# Tuning a minibinder against NinB

The target was the NinB protein from Pseudomonadota.

Target sequence: MLMQNPPAILIQKTPSGLMPYGPHSGPMLDELVMGQVLTSKPRKGRTIPRNAAYWAGLTTAIENAEAWPTTRHLHDDLKRLCGYVDVYHNPLTGRDEVRVQSTAFNRMGESEFAAYFRLAQMRFAQQMGFDPWAMRRAA

Starting binder sequence: MSEEEREREKIAKKVFVKILMRVNRELKKAKTPEEAREVIEKAKREARSPELEFYQPELEEQLRRLEEQIREL

In silico complex, binder last:
Amino acid sequence: MLMQNPPAILIQKTPSGLMPYGPHSGPMLDELVMGQVLTSKPRKGRTIPRNAAYWAGLTTAIENAEAWPTTRHLHDDLKRLCGYVDVYHNPLTGRDEVRVQSTAFNRMGESEFAAYFRLAQMRFAQQMGFDPWAMRRAA
Amino acid sequence: MSEEEREREKIAKKVFVKILMRVNRELKKAKTPEEAREVIEKAKREARSPELEFYQPELEEQLRRLEEQIREL
């Protein structure tokens, strides 16, 4: 399944509590049902433009290469290819496991994410023969 | 930009990616410089396709770079 993040509601902590931030978050909150429960994650220092550029390139890759079912599948494969995995012994099975990181990866700051992005871009191009983050737009 | 132009651009982009992915796979399997040159020459013929539109110059440049690398072998 394509796991595209829904449009983000940006929230800022203020002396009055959690409040919408930016031009779109207030209207998005107004459309929620009274009493609706949301989950929230603190932003970890990644810039929104760099993160958006990364995911846009994943979209370009899956639309044109037709090799992955979703951007999430490609993202996980790139994390594995770049070494963003946890290695541990699983006492339930008696086997060592290699699992793609989720929480630890999502907590990385802007500098580390930029380095990851550059490495992932390079390794994707080496393995696939094209670079979805460098492709020219027609218009 | 017209809807027709957007659709042609999507097609051109897919053709561009498909050619590059195939070239990459076939070069990895090539066991001799002659086999590698055949892969590049086939791709050069495909690069003449009008479907590529303005992706054609980028494809030709990438093929040129690959051909140069093969010659260095």

Every structure and outcome here is a model's prediction, untested by experiment.

## Helix 1 near the target's N64 and E66

Introducing K14D into the binder sharply decreased its predicted affinity for the target. On helix 1, K14 had rested against the target's N64 and formed a salt bridge with its E66. The candidate could not be placed reliably on NinB, plausibly because aspartate turned an attraction between opposite charges into repulsion. The starting design remained the parent sequence, the best so far and the basis for further mutations.

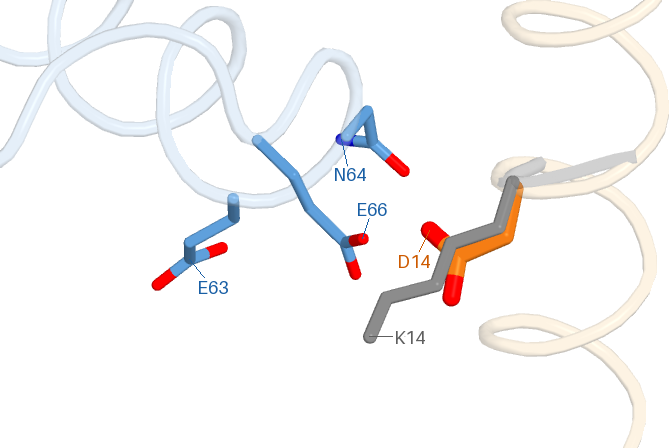
K14D laid onto the parent's pose, with the old side chain gray, the new one orange and target residues E63, N64 and E66 blue. Dashes in these pictures mark polar contacts in a single prediction; the text counts only contacts that most of the models share.

## Helix 3 near the target's C-terminal loop

Honestly, the Y55W/E58D mutant looked like an improvement in predicted binding. The binder's Y55 had leaned on the target's R136 and hydrogen-bonded to its backbone, whereas W55 lay against target M135. Binder E58 had lacked a lasting contact, and D58 just grazed R136. Tryptophan's broad ring may suit the nonpolar methionine, but neither mutation was tried alone. Both entered the parent sequence.

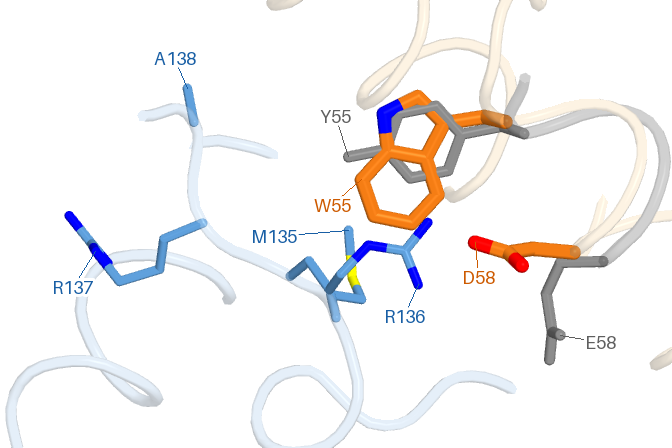
Y55W and E58D with target residues M135, R136, R137 and A138.

## The face of helix 1 and its neighbors on helix 3

For the V17A variant, predicted affinity fell steeply relative to the parent sequence. The binder's V17 had nestled among the target's N64, F130 and M135, and alanine no longer reached M135. A new hydrogen bond from the backbone of binder K14 to N64 apparently could not make up for the nonpolar packing of valine's branched side chain.

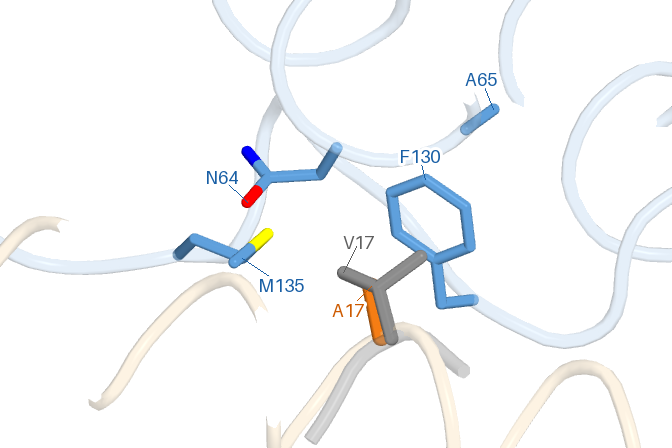
V17A with target residues N64, A65, F130 and M135.

Introducing L20K greatly decreased the binder's modelled affinity. Its L20 had sat against the aromatic ring of target F130, and with lysine no dependable binding arrangement emerged. Burying a charge on an oily surface is costly, which probably explains the loss.

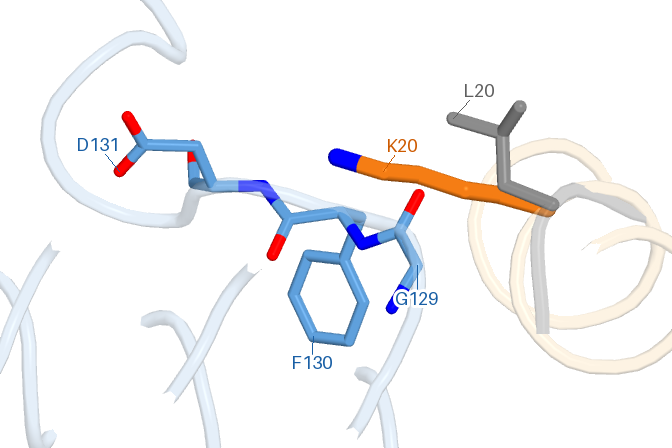
L20K laid onto the parent's pose, with target residues G129, F130 and D131.

The K14W/D58L mutant looked like a long step backward in predicted binding. It removed the binder lysine that paired with target E66, along with the aspartate that brushed target R136. The resulting complex was too uncertain for new contacts to be read. Losing the salt bridge was a plausible cause, though D58L may have contributed.

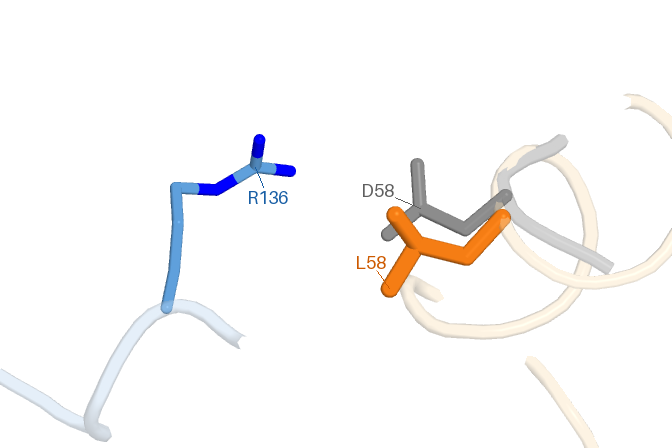
D58L laid onto the parent's pose, with target residue R136.

For the K14Y/W55E variant, computed affinity dropped far below that of the parent sequence, and the model found no convincing placement. Tyrosine could not supply a positive charge for the target's E66, and glutamate was a poor chemical substitute for the ring that had covered target M135. Either mutation, or both, could have been responsible.

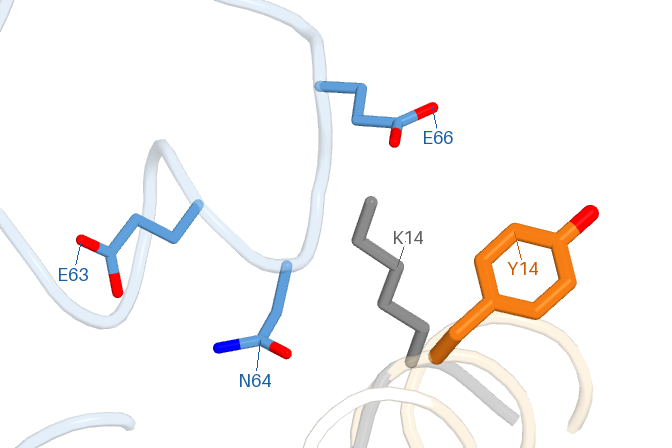
K14Y laid onto the parent's pose, with target residues E63, N64 and E66.

## Along the target from Q126 to A139

Introducing K13Q into helix 1 increased the binder's predicted affinity. Glutamine preserved lysine's contact with target M135 and added a hydrogen bond to the backbone of target R136. The binder's E9 and K10 also came to lie against the target's A138, and its R6 against A139. A neutral amide, able to donate and accept hydrogen bonds, may have suited this loop's backbone better than a charged amine. K13Q was carried forward.

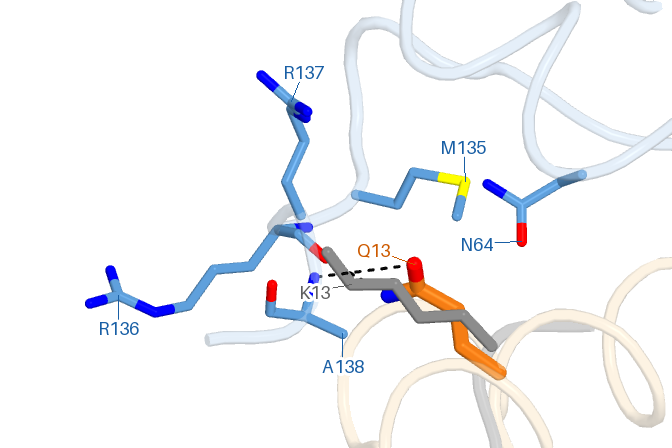
K13Q with target residues N64, M135, R136, R137 and A138.

Honestly, the F54A mutant looked like a step backward in the predictions. In a binder loop, F54 had made no consistent contact, while A54 touched target R137 and shared a main-chain hydrogen bond with target A138. Binder E9 gained a salt bridge to R137, and W55 settled against the target's M135 and R136. However, the binder's R6, E9 and K10 let go of target A138 and A139. This exchange of contacts did not clearly explain the decline, and the candidate was dropped.

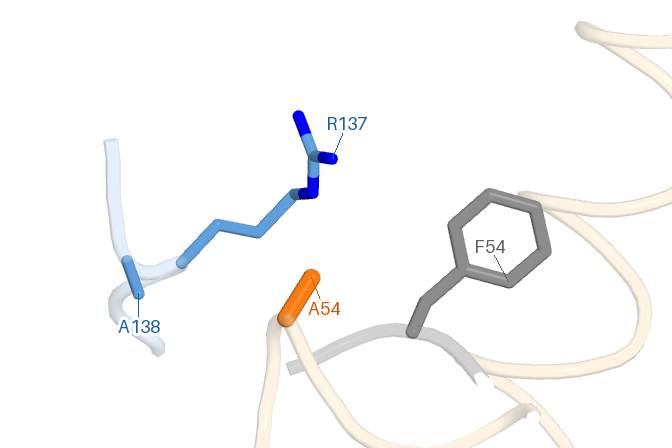
F54A with target residues R137 and A138.

For the N24R/Q62F variant, predicted affinity fell sharply. The binder's N24 had hydrogen-bonded to the target backbone at Q126 and Q127 while touching M128 and G129. Its Q62, on helix 3, had bonded to the target backbone at D131 and A134. No trustworthy complex was obtained, so it is only an inference that the bulkier replacements fitted poorly where these amides had been.

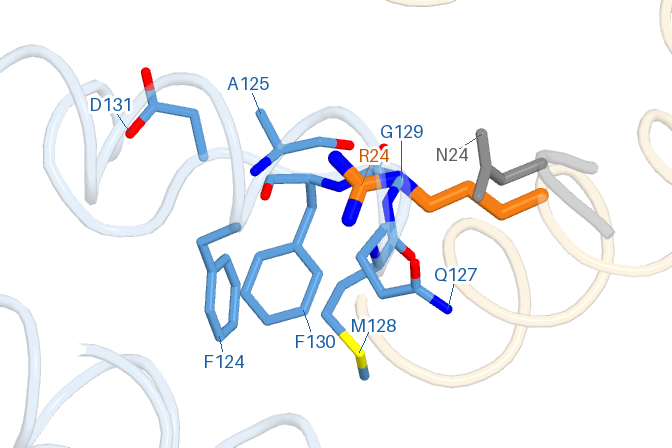
N24R laid onto the parent's pose, with target residues F124, A125, Q127, M128, G129, F130 and D131.

Introducing F16Y and F54A together increased the binder's expected affinity. On helix 1, Y16 lay against target M135, whereas the parent's F16 had no persistent partner. A54 again met the target's R137 and A138 and made its main-chain hydrogen bond. The binder's R6, E9 and K10 again released the target's last residues, while E9 paired with R137. Its K14 and K28 also bonded to the target backbone at E63 and Q127, respectively.

Because F54A alone had set the same parent back, the comparison pointed to F16Y as the helpful change, at least alongside A54. Both mutations joined the parent sequence.

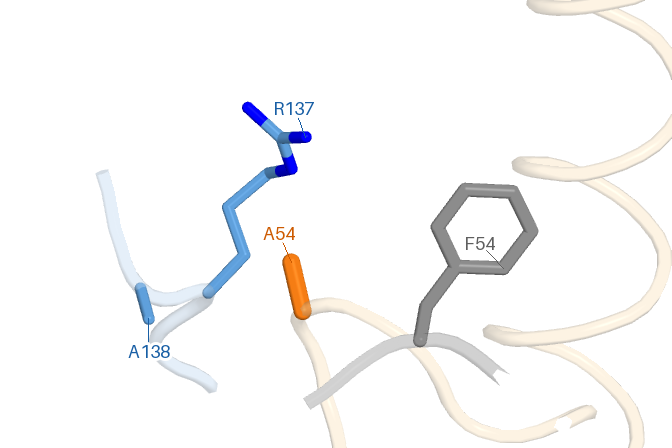
F54A with the old binder laid onto the new pose, beside target residues R137 and A138.

## Around the binder's helices and the rim of the interface

The K29E/Q69E mutant looked like a setback for modelled binding. Neither binder position, on helices 1 and 3, held onto the target before or after, although the bond from binder K14 to the backbone of target E63 disappeared. The added negative charge might have acted indirectly, but the contacts offered no direct explanation.

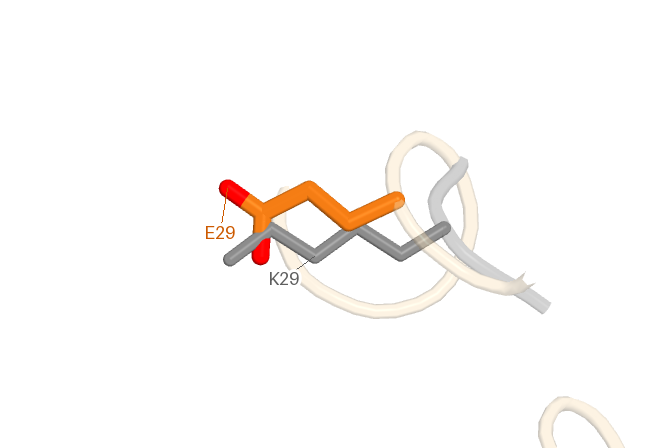
K29E, with no target residue close enough to be drawn.

For the Y16N variant, predicted affinity fell far below the parent's. The small, polar asparagine lost tyrosine's hold on target M135. The binder's E9 and A54 also lost their links to target R137, and K14 its bond to target E63, despite some new packing by E9 and K14. An aromatic ring against the methionine may have helped hold the neighboring loop in place.

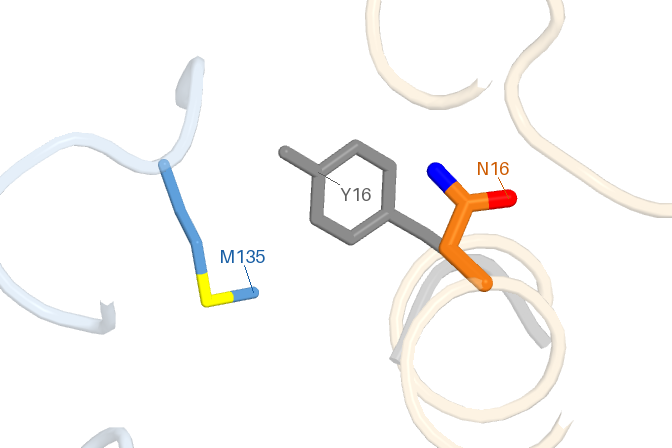
Y16N with target residue M135.

Introducing V15A and I40V left the binder's computed affinity essentially unchanged. These positions, on helices 1 and 2, had no regular contact with NinB in either form, which probably explained why smaller side chains were tolerated. Binder P57 picked up a contact with target A138 without evident benefit, and the parent sequence was retained.

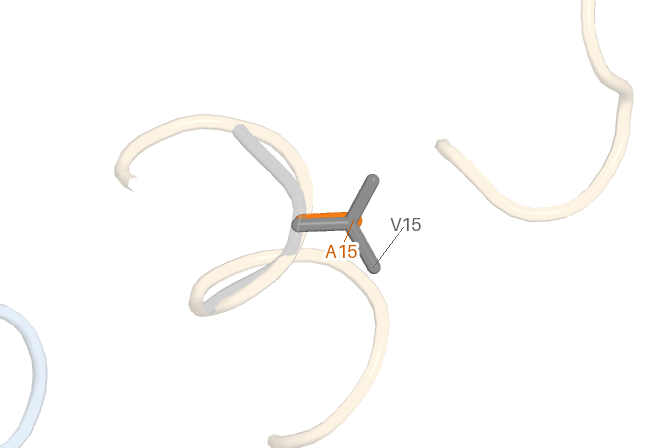
V15A, with no target residue near enough to be shown.

Honestly, the K28L/A54E mutant looked like a major step backward in predicted affinity. Leucine's side chain could not reproduce the hydrogen bond from binder K28 to the backbone of target Q127. E54 gave up alanine's contacts with target R137 and A138, bonding through its own backbone to R136 instead. Binder D58 gained a salt bridge to R136, but E9 and W55 lost their contacts with R137. Both mutations removed interactions, so their effects could not be separated.

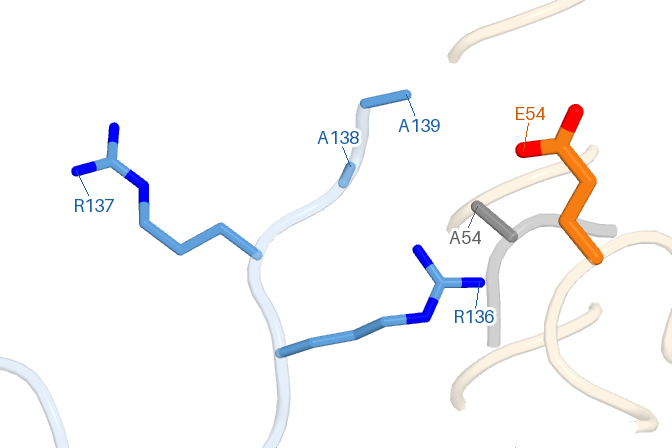
A54E with target residues R136, R137, A138 and A139.

For the L66K/Q69E variant, modelled affinity stayed about level. On binder helix 3, K66 only skimmed target G129, where leucine had made no lasting contact, and position 69 remained unengaged. Binder P57 again touched target A138. These peripheral changes seemed to matter little together, and neither was kept.

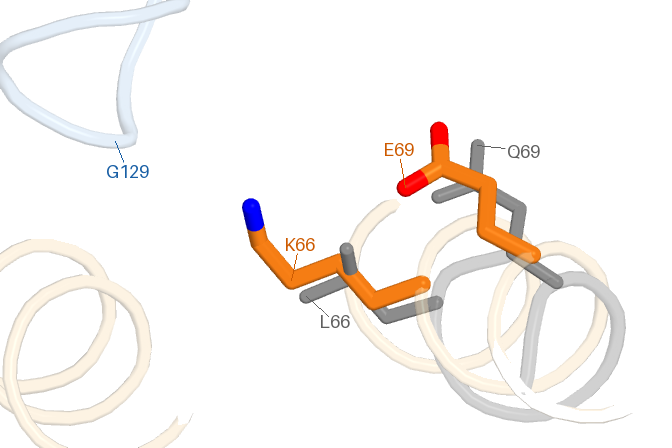
L66K and Q69E with target residue G129.

## Beside the target's R136 and F130

Introducing D58Y greatly decreased the binder's predicted affinity. In this parent, D58 lay against target R136 and hydrogen-bonded to its backbone. Tyrosine kept the packing but not the bond, and the binder's E9 and A54 lost their interactions with target R137. The large ring may have displaced a loop that the short aspartate accommodated.

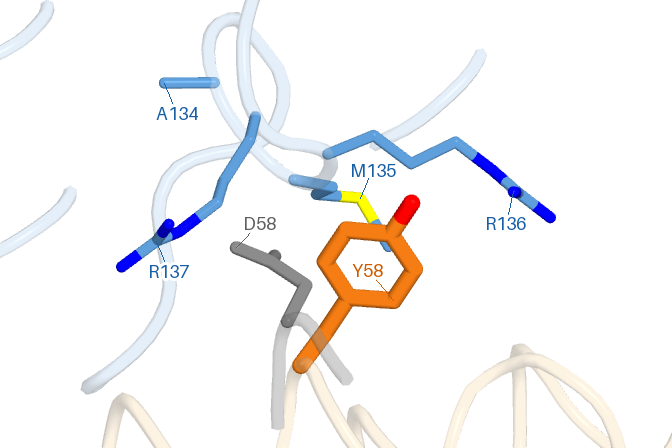
D58Y with target residues A134, M135, R136 and R137.

The Y16F/D58E mutant, which restored two starting residues, looked like a large step backward in computed binding. Yet F16 still touched target M135, and E58 kept aspartate's contacts with target R136 while adding a salt bridge. Those local contacts did not explain the result. Elsewhere, despite new contacts with the target's tail, the binder's E9 lost its salt bridge to R137, and its Q13 and K14 lost hydrogen bonds to target N64 and E63, suggesting a less favorable overall fit.

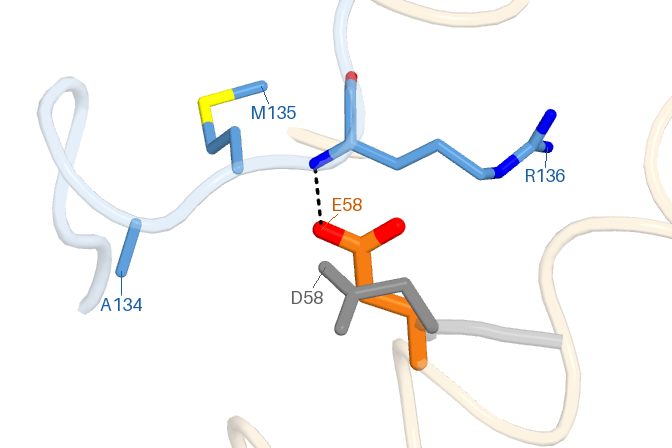
D58E with target residues A134, M135 and R136.

For the L20N/N24L variant, expected affinity dropped steeply. Binder N20 only brushed the target's M128, G129 and F130, where leucine had packed against F130. L24 lay along target Q127, M128 and G129 but lacked asparagine's hydrogen bond to the Q127 backbone, and binder K28 lost its bond there too. The swap preserved composition but seemed to mismatch both sites, putting an amide by an aromatic ring and a hydrocarbon by polar backbone.

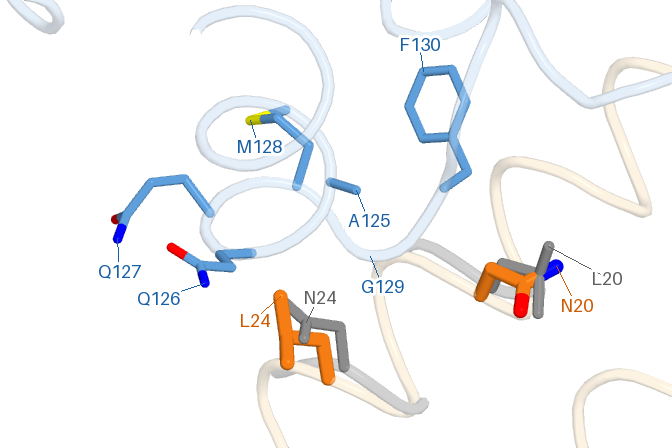
N24L and L20N with target residues A125, Q126, Q127, M128, G129 and F130.

Introducing A54S and D58E decreased the binder's predicted affinity. Serine hydrogen-bonded to target R136 but surrendered alanine's contacts with R137 and A138, while E58 made no stable contact. The binder's E9 and W55 also lost their links to R137. A looser grip on the target's loop was a likely cause, though neither mutation was isolated.

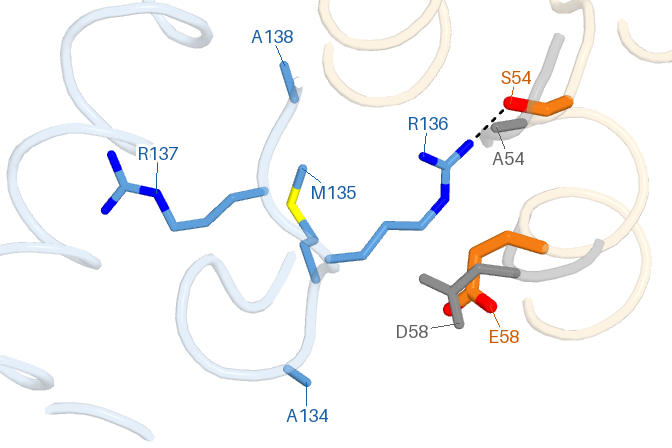
A54S and D58E with target residues A134, M135, R136, R137 and A138.

## The interface as a whole

The best design was the F16Y/F54A candidate, which also carried K13Q, Y55W and E58D. Its predicted binding was far better than the starting design's, and its interface was modelled with confidence.

Final binder sequence: MSEEEREREKIAQKVYVKILMRVNRELKKAKTPEEAREVIEKAKREARSPELEAWQPDLEEQLRRLEEQIREL

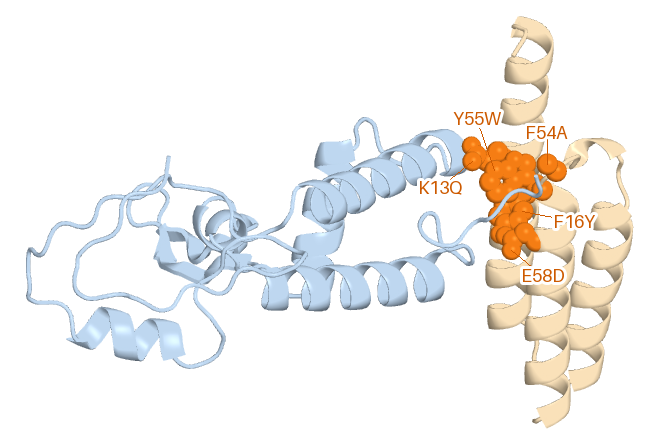
The whole final complex, with the target pale blue, the binder pale orange and side chains that differ from the start as orange spheres.

The predictions favored a nonpolar center on binder helix 1: V17, L20 and M21 against the target's F130, with tyrosine at 16 against its M135. Around that center they favored polar side chains. The binder's Q13 bonded to target N64, its K14 and K18 paired with E66, and its N24 and K28 bonded to the Q127 backbone. M21 and K18 were never mutated, so their roles rested on modelled contacts alone.

Along the target's C-terminal loop, the preferred binder combination was a small alanine at 54 bonding through its backbone to A138, a broad tryptophan at 55 across M135 to R137, a short aspartate at 58 beside R136, and an acidic E9 paired with R137.

The predictions argued against an acid at binder position 14, a smaller side chain at 17, a charge at 20, a small polar residue at 16 and a bulky ring at 58. Candidates replacing N24, K28, A54 or W55 also fared worse, though always with another mutation present. Above all, they favored keeping the nonpolar center and its surrounding hydrogen bonds intact, since a new salt bridge did not rescue candidates that lost interactions elsewhere.